Scientist: The target is a bacterial tRNA (cytidine(34)-2'-O)-methyltransferase, and the site spans parts of its helices, strands and loops. The binder is an 88-residue minibinder.

Target sequence: MFNVVLVEPEIPSNTGNIIRLCANAGAQLHLIEPLGFKLNDAKMRRAGLDYHEFVSMRVHRSWQDFISHETVHAARMFAFTTRGASQLHHHTFAQDDWFIFGPETRGLSTELLAQFKPEQRVRLPMRPGNRSLNLSNAVAITVFEAWRQQDFAGGV

Starting binder: HKKKLKKISVEAELNLEEFFELLDWLFEQEEFSFTSIMTPKPLGGGMFLVPVHMYIEEEKVEELLEILKNKIKKINPKAKISIRELKQ

Modelled complex:
């Protein structure tokens, strides 16, 4: 199972889409407060939060609380940033890997990124001059690439 | 001077909408420091066992647990609630 971490997500429809994605792909989702929205927000409901499959979701008050409560392996944590030197398709992913995404408007902070080695700071390749991808698209691309490397194990 | 903290688990039987309402309220409360919500356990019929883990100063435990219980009952008056101290 892969782990997706959203640090301080801001847009309810993005998080709603990602909750549904993680449930469908068998990924464990983690949200790190503060959120820019209420979990009971109607925009999250419109994104399809009518699934009782949210049992694969946890919410943490802070990054420190997340690190304290979860068994993470620092070498298997990957921070996704538009300024990463490493590209997604050059990585080999394994079961229980951790994919870390920042707030939609700010990305991951420089302080948090400093905790990751340069080879663990990953970007999605894009054509020149393009804006960054929507958060839910970035998560979906990452999860499905990692799952593809596992030959879509557990999928139909 | 360090206050003695107790690690408390409050478990409530809630549906998904009630769970999200509790989370939204809980993370707005400054009194409930170092709170984490663990993955809800399915009970069937759209109900979940929702564990809330918190650290509370020993002298505030009774007051804060009453506040939390009252909020859960306002969300669902029929909610089953259990409370236990966890090892630190």
């Amino acid at each position: 199972m892969f782990n997706v971490v959203l640090v301080e997500p801001e847009i309810p429809s993005n998080t709603g889409n990602i909750i549904r994605l993680c449930a469908n792909a068998g990924a464990q989702l983690h949200l790190i407060e503060p959120l820019g929205f209420k979990l009971n927000d109607a925009k999250m409901r419109r994104a399809g939060l009518d699934y009782h499959e949210f049992v694969s979701m946890r919410v943490h008050r802070s990054w420190q609380d997340f690190i304290s409560h979860e068994t993470v392996h620092a070498a298997r944590m990957f921070a996704f940033t538009t300024r990463g030197a490493s590209q997604l398709h050059h990585h080999t992913f394994a079961q229980d890997d951790w994919f870390i995404f920042g707030p939609e408007t700010r990305g991951l902070s420089t302080e948090l990124l400093a905790q990751f080695k340069p080879e663990q700071r990953v970007r999605l390749p894009m054509r020149p001059g393009n804006r960054s991808l929507n958060l839910s698209n970035a998560v979906a691309i990452t999860v499905f690439e990692a799952w593809r490397q596992q030959d879509f194990a557990g999928g139909v | 001077h360090k206050k003695k903290l107790k690690k408390i688990s409050v478990e409530a039987e809630l549906n998904l909408e009630e769970f999200f309402e509790l989370l939204d309220w809980l993370f707005e409360q400054e009194e409930f420091s170092f709170t984490s919500i663990m993955t809800p356990k399915p009970l069937g019929g759209g109900m979940f066992l929702v564990p809330v883990h918190m650290y509370i100063e020993e002298e505030k435990v009774e007051e804060l647990l009453e506040i939390l219980k009252n909020k859960i009952k306002k969300i669902n008056p029929k909610a089953k609630i259990s409370i236990r101290e966890l090892k630190q």

Colleague: The structures are computed, and every effect on binding is an estimate from them, unchecked by experiment. Each candidate is an edit of the best design so far, called the reference. That is initially the starting binder, which the model cannot place reliably on the target.

Scientist: What does S82K do, in the binder's fourth strand?

Colleague: That candidate is expected to be a weaker binder. A long, positive side chain replaces a small hydroxyl-bearing one, but neither version docks convincingly, so no contact explains the drop.

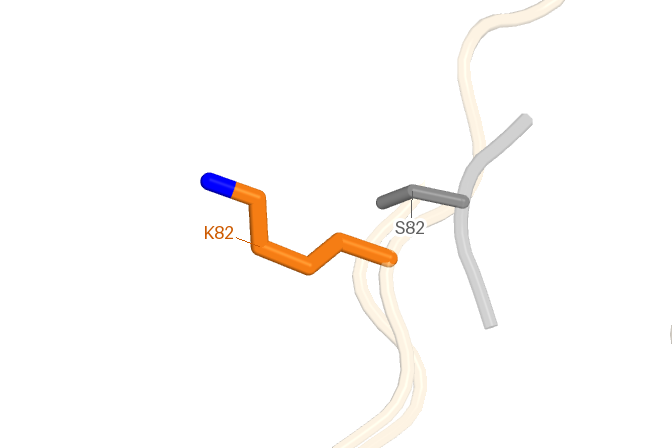
The S82K edit, with the old side chain gray and the new one orange; target residues, blue in close-ups, are too distant to appear here. In every panel, a dashed line is a polar contact in that particular model; the description keeps to bonds found in a majority of the models.

Scientist: And L26F, in the binder's first helix?

Colleague: It is less likely to bind, by the model. Phenylalanine keeps the position hydrophobic while adding bulk, and the binder's placement remains uncertain.

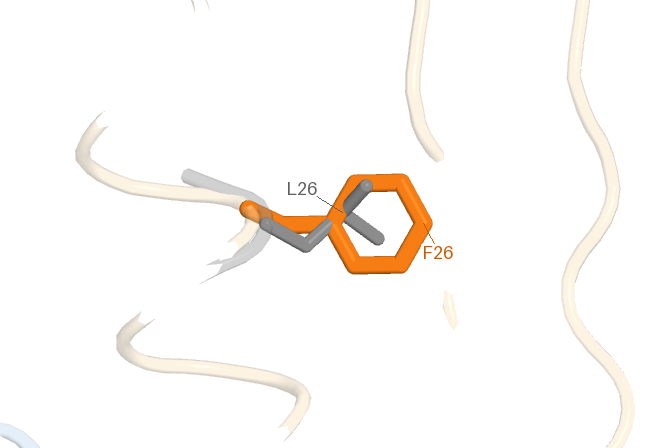
The L26F edit, with the old binder overlaid on the new pose and no target residue near enough to draw.

Scientist: How about T39V, in a binder loop?

Colleague: A weaker binder is expected. Valine has roughly threonine's shape but lacks its hydrogen-bonding hydroxyl. Without a trustworthy pose for either, I can't say whether that is the cause.

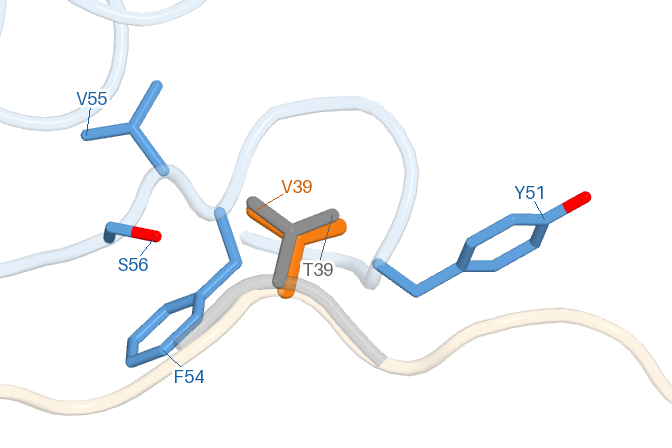
The T39V edit near target Tyr51, Phe54, Val55 and Ser56, with the old binder overlaid on the new pose.

Scientist: What follows from D24S, in the first helix?

Colleague: By the model, it is less likely to bind. The edit shortens the side chain and removes a negative charge, with no dependable contacts to compare.

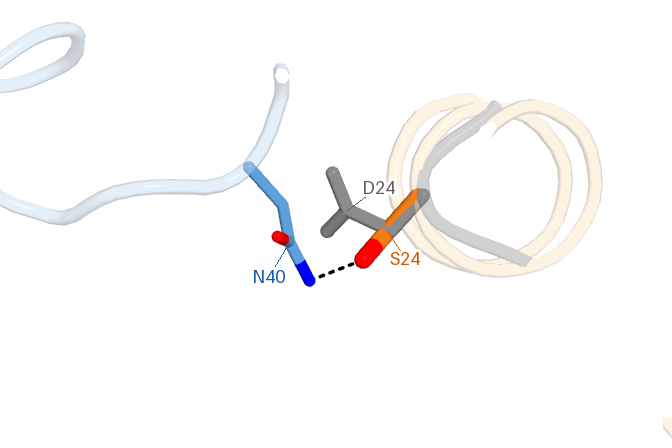
The D24S edit near target Asn40, with the old binder overlaid on the new pose.

Scientist: What about the loop edit F34W?

Colleague: It is expected to be a weaker binder. The larger aromatic ring leaves the docking unresolved, so the reason is unclear.

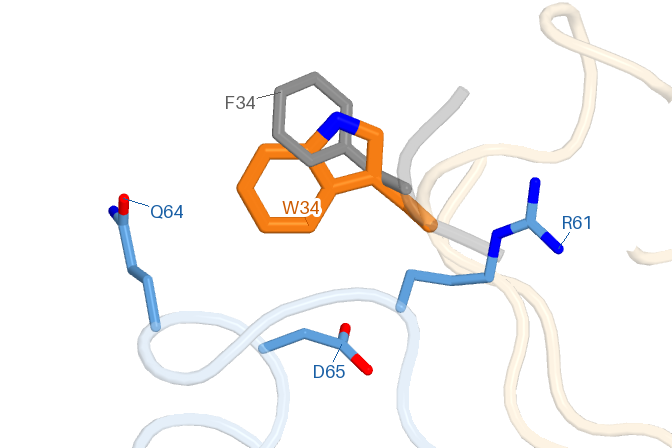
The F34W edit with target Arg61, Gln64 and Asp65.

Scientist: Back in the first helix, how does D24P fare?

Colleague: The model makes it less likely to bind. Proline lacks a backbone NH and may disturb the helix, though there is no reliable complex to support that inference. The starting binder is still the reference.

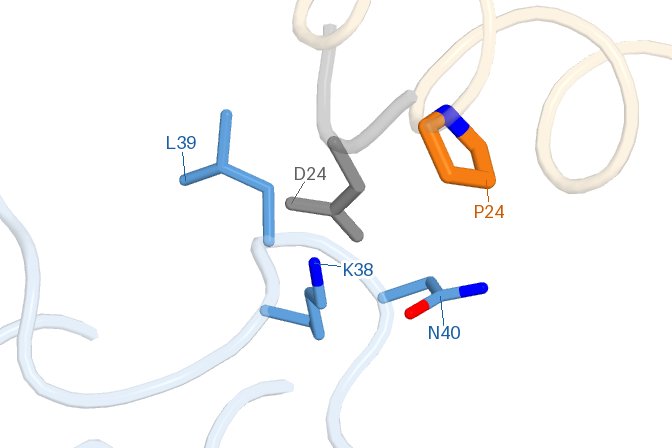
The D24P edit with target Lys38, Leu39 and Asn40.

Scientist: And F34S, in the loop?

Colleague: This candidate is expected to be a stronger binder and becomes the reference. The binder now takes a well-defined position, with its Ser34 hydrogen-bonded to Asp65 in a target helix. A small hydroxyl group plausibly suits that carboxylate better than the bulky rings of phenylalanine or tryptophan.

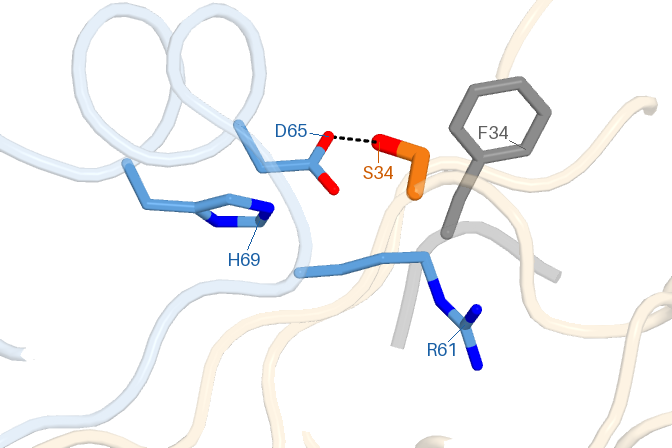
The F34S edit with target Arg61, Asp65 and His69.

Scientist: With binder Ser34 kept, what does I37W do further along the loop?

Colleague: It is far less likely to bind, by the model. In the reference, binder Ile37 hydrogen-bonds backbone to backbone with Val59 in a target strand. With tryptophan the pose is no longer reliable, perhaps because the ring cannot fit where the chains run so close.

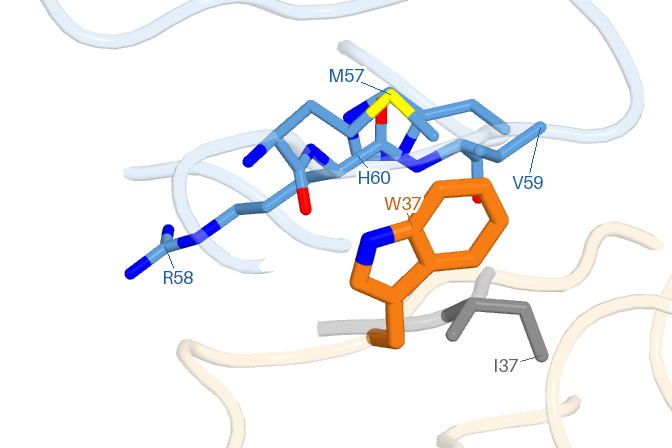
The I37W variant overlaid on the earlier design's pose, with target Met57, Arg58, Val59 and His60.

Scientist: What about H53E, in the binder's third strand?

Colleague: A much weaker binder is expected, so the reference stands. Binder His53 rests against target His69, whereas the glutamate version has no clear placement. A flexible carboxylate is probably a poor substitute for that ring contact.

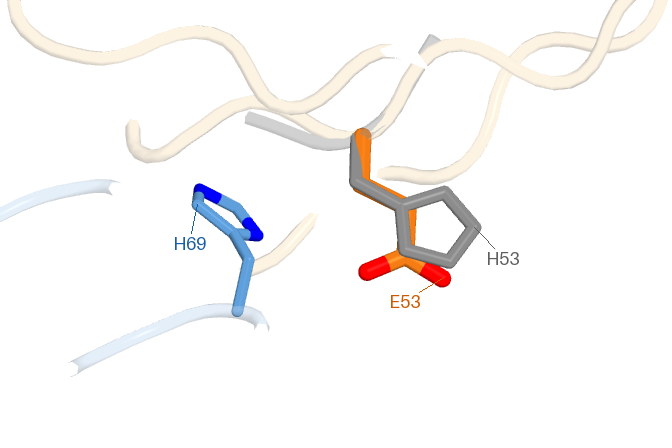
The H53E variant overlaid on the earlier design's pose, with target His69.

Scientist: How does the loop edit T35A compare?

Colleague: It is more likely to bind, by the model, and is carried forward. Like threonine, binder Ala35 uses its backbone to hydrogen-bond with target Asp65 and the backbone of target Arg61. The gain appears next door, where binder Ser36 now hydrogen-bonds to target His69. The smaller side chain may let the loop settle more closely.

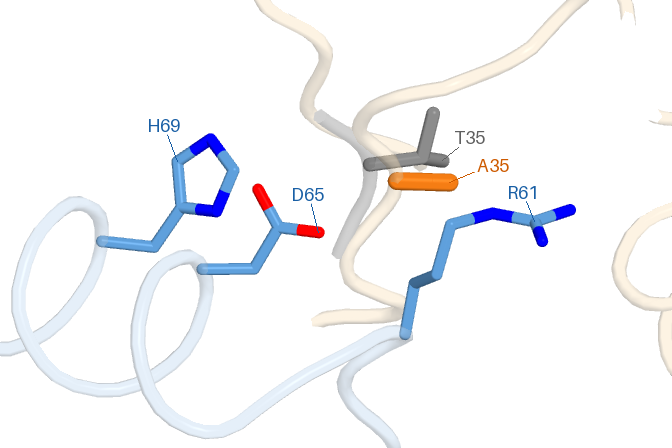
The T35A edit with target Arg61, Asp65 and His69.

Scientist: And I37K, in the same loop?

Colleague: That candidate is expected to be a far weaker binder, and is dropped. Binder Ile37 lies against target Val59 as well as bonding to its backbone, but with lysine the docking becomes uncertain. A positive charge may be unwelcome beside this hydrophobic residue.

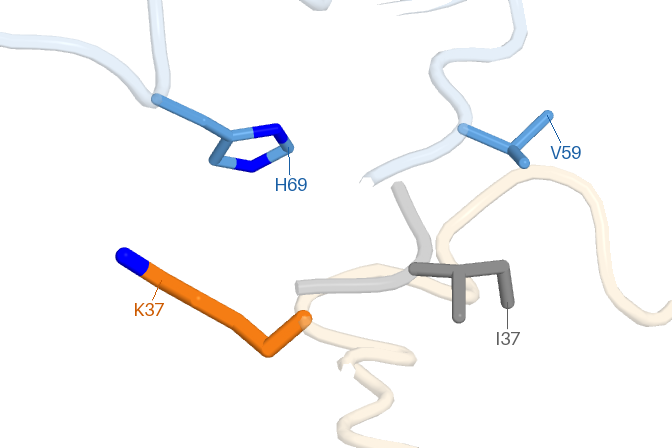
The I37K edit with target Val59 and His69.

Scientist: What does F48L do, in the third strand?

Colleague: It is expected to give a stronger binder, and joins the reference. Both side chains contact Tyr51 in a target helix, while elsewhere binder Glu17 gains a salt bridge to target Arg45. Leucine might allow a small shift in seating while preserving the hydrophobic contact.

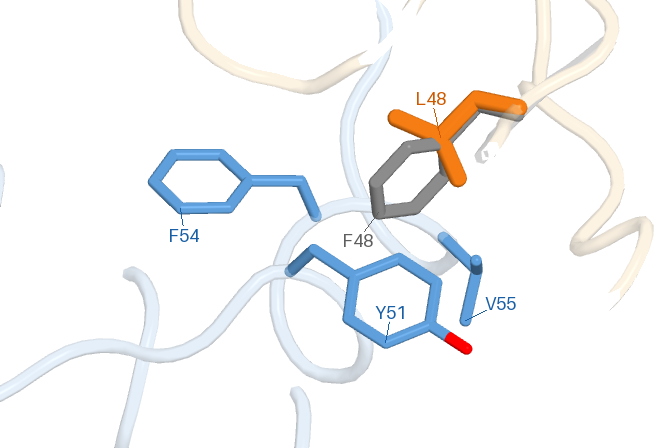
The F48L edit with target Tyr51, Phe54 and Val55.

Scientist: How about S36Q, in the loop?

Colleague: By the model, it is much less likely to bind, so serine stays. Binder Ser36 nestles against target His60 and His69 and hydrogen-bonds to both. With glutamine, no credible pose remains. It is also polar, but probably too long for that space.

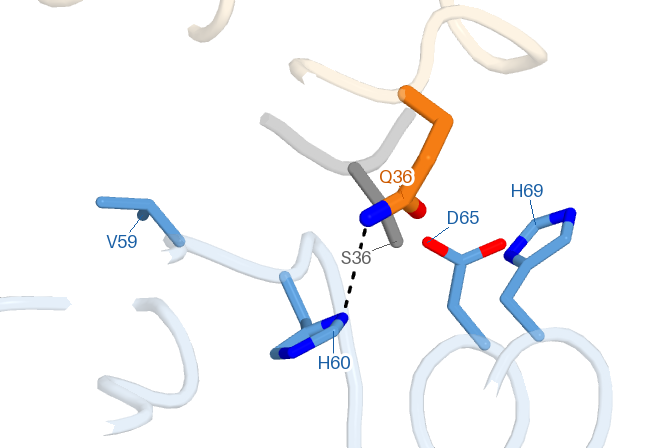
The S36Q edit with target Val59, His60, Asp65 and His69.

Scientist: And T39S, further along?

Colleague: This one is more likely to bind, by the model, and becomes the reference. Binder Thr39 touches target Val55 and Arg58 and hydrogen-bonds to the arginine. Serine keeps the Arg58 interactions, gives up Val55 and adds a hydrogen bond to target Gln28, while binder Pro40 takes up contact with Val55. Together with T39V, this suggests the hydroxyl matters more than the methyl, although valine appears in a different background.

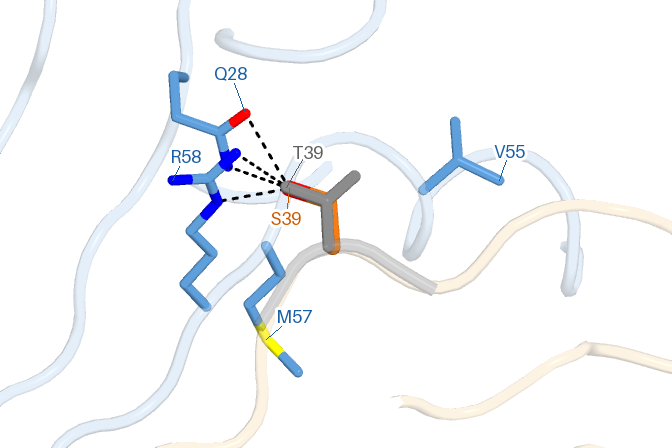
The T39S edit with target Gln28, Val55, Met57 and Arg58.

Scientist: What happens with the loop edit I37Q?

Colleague: A stronger binder is expected, and the edit is kept. Binder Gln37 retains isoleucine's backbone bond and packing with target Val59, and adds a hydrogen bond to the backbone of target Met57. Binder Ser39 stops packing against target Arg58. Glutamine may suit this spot because it is slimmer than tryptophan, uncharged unlike lysine, and has a polar tip that isoleucine lacks.

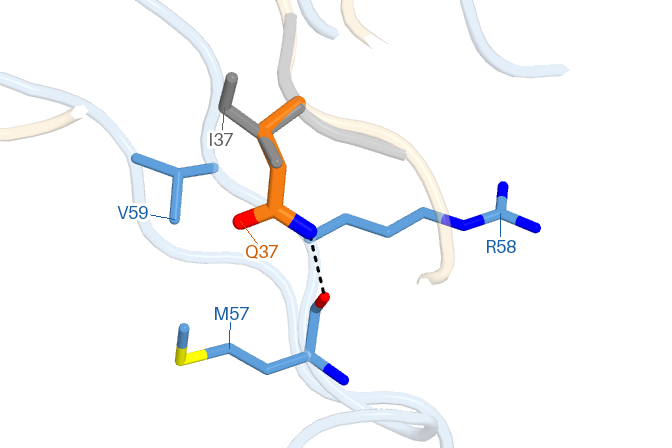
The I37Q edit with target Met57, Arg58 and Val59.

Scientist: Which design is best overall?

Colleague: The one carrying F34S/T35A/I37Q/T39S/F48L. It is expected to be a far stronger binder than the start, and its interface is predicted with confidence.

Final binder: HKKKLKKISVEAELNLEEFFELLDWLFEQEEFSSASQMSPKPLGGGMLLVPVHMYIEEEKVEELLEILKNKIKKINPKAKISIRELKQ

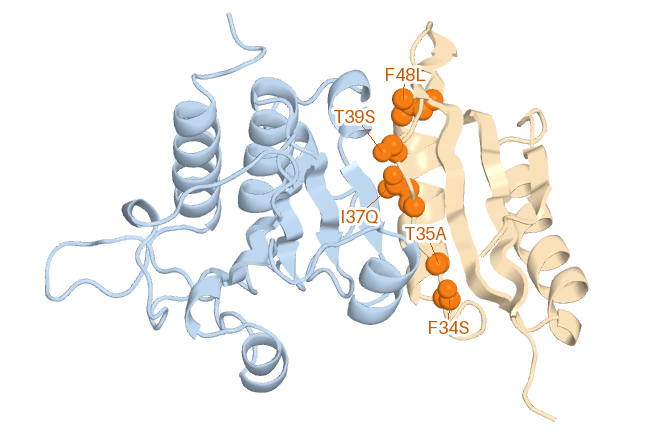
The whole final complex, with the target pale blue, the binder pale orange and side chains that differ from the start as orange spheres.

Scientist: So what does this target want from a binder?

Colleague: The predictions favor a loop whose backbone pairs with target Val59 and Arg61 and whose side chains are mostly small or polar. Binder Ser34 bonds to target Asp65, Ser36 to target His60 and His69, and Ser39 to target Arg58. Alanine is preferred at binder position 35, and glutamine at 37.

Around that loop, they favor leucine at binder position 48 against target Tyr51, and histidine at 53 against target His69. The binder's first helix adds Leu16, Phe20, Leu23 and Phe27 over a surface including target Leu39, Phe54 and Val59, while its Glu28 forms a salt bridge with target Lys38, though no candidate tests those positions. Binder Asp24 hydrogen-bonds to the backbone of target Leu39 and Asn40, and is preferred over serine or proline.

The predictions argue against aromatic rings at binder position 34, and most strongly against glutamine at 36, tryptophan or lysine at 37, and glutamate at 53.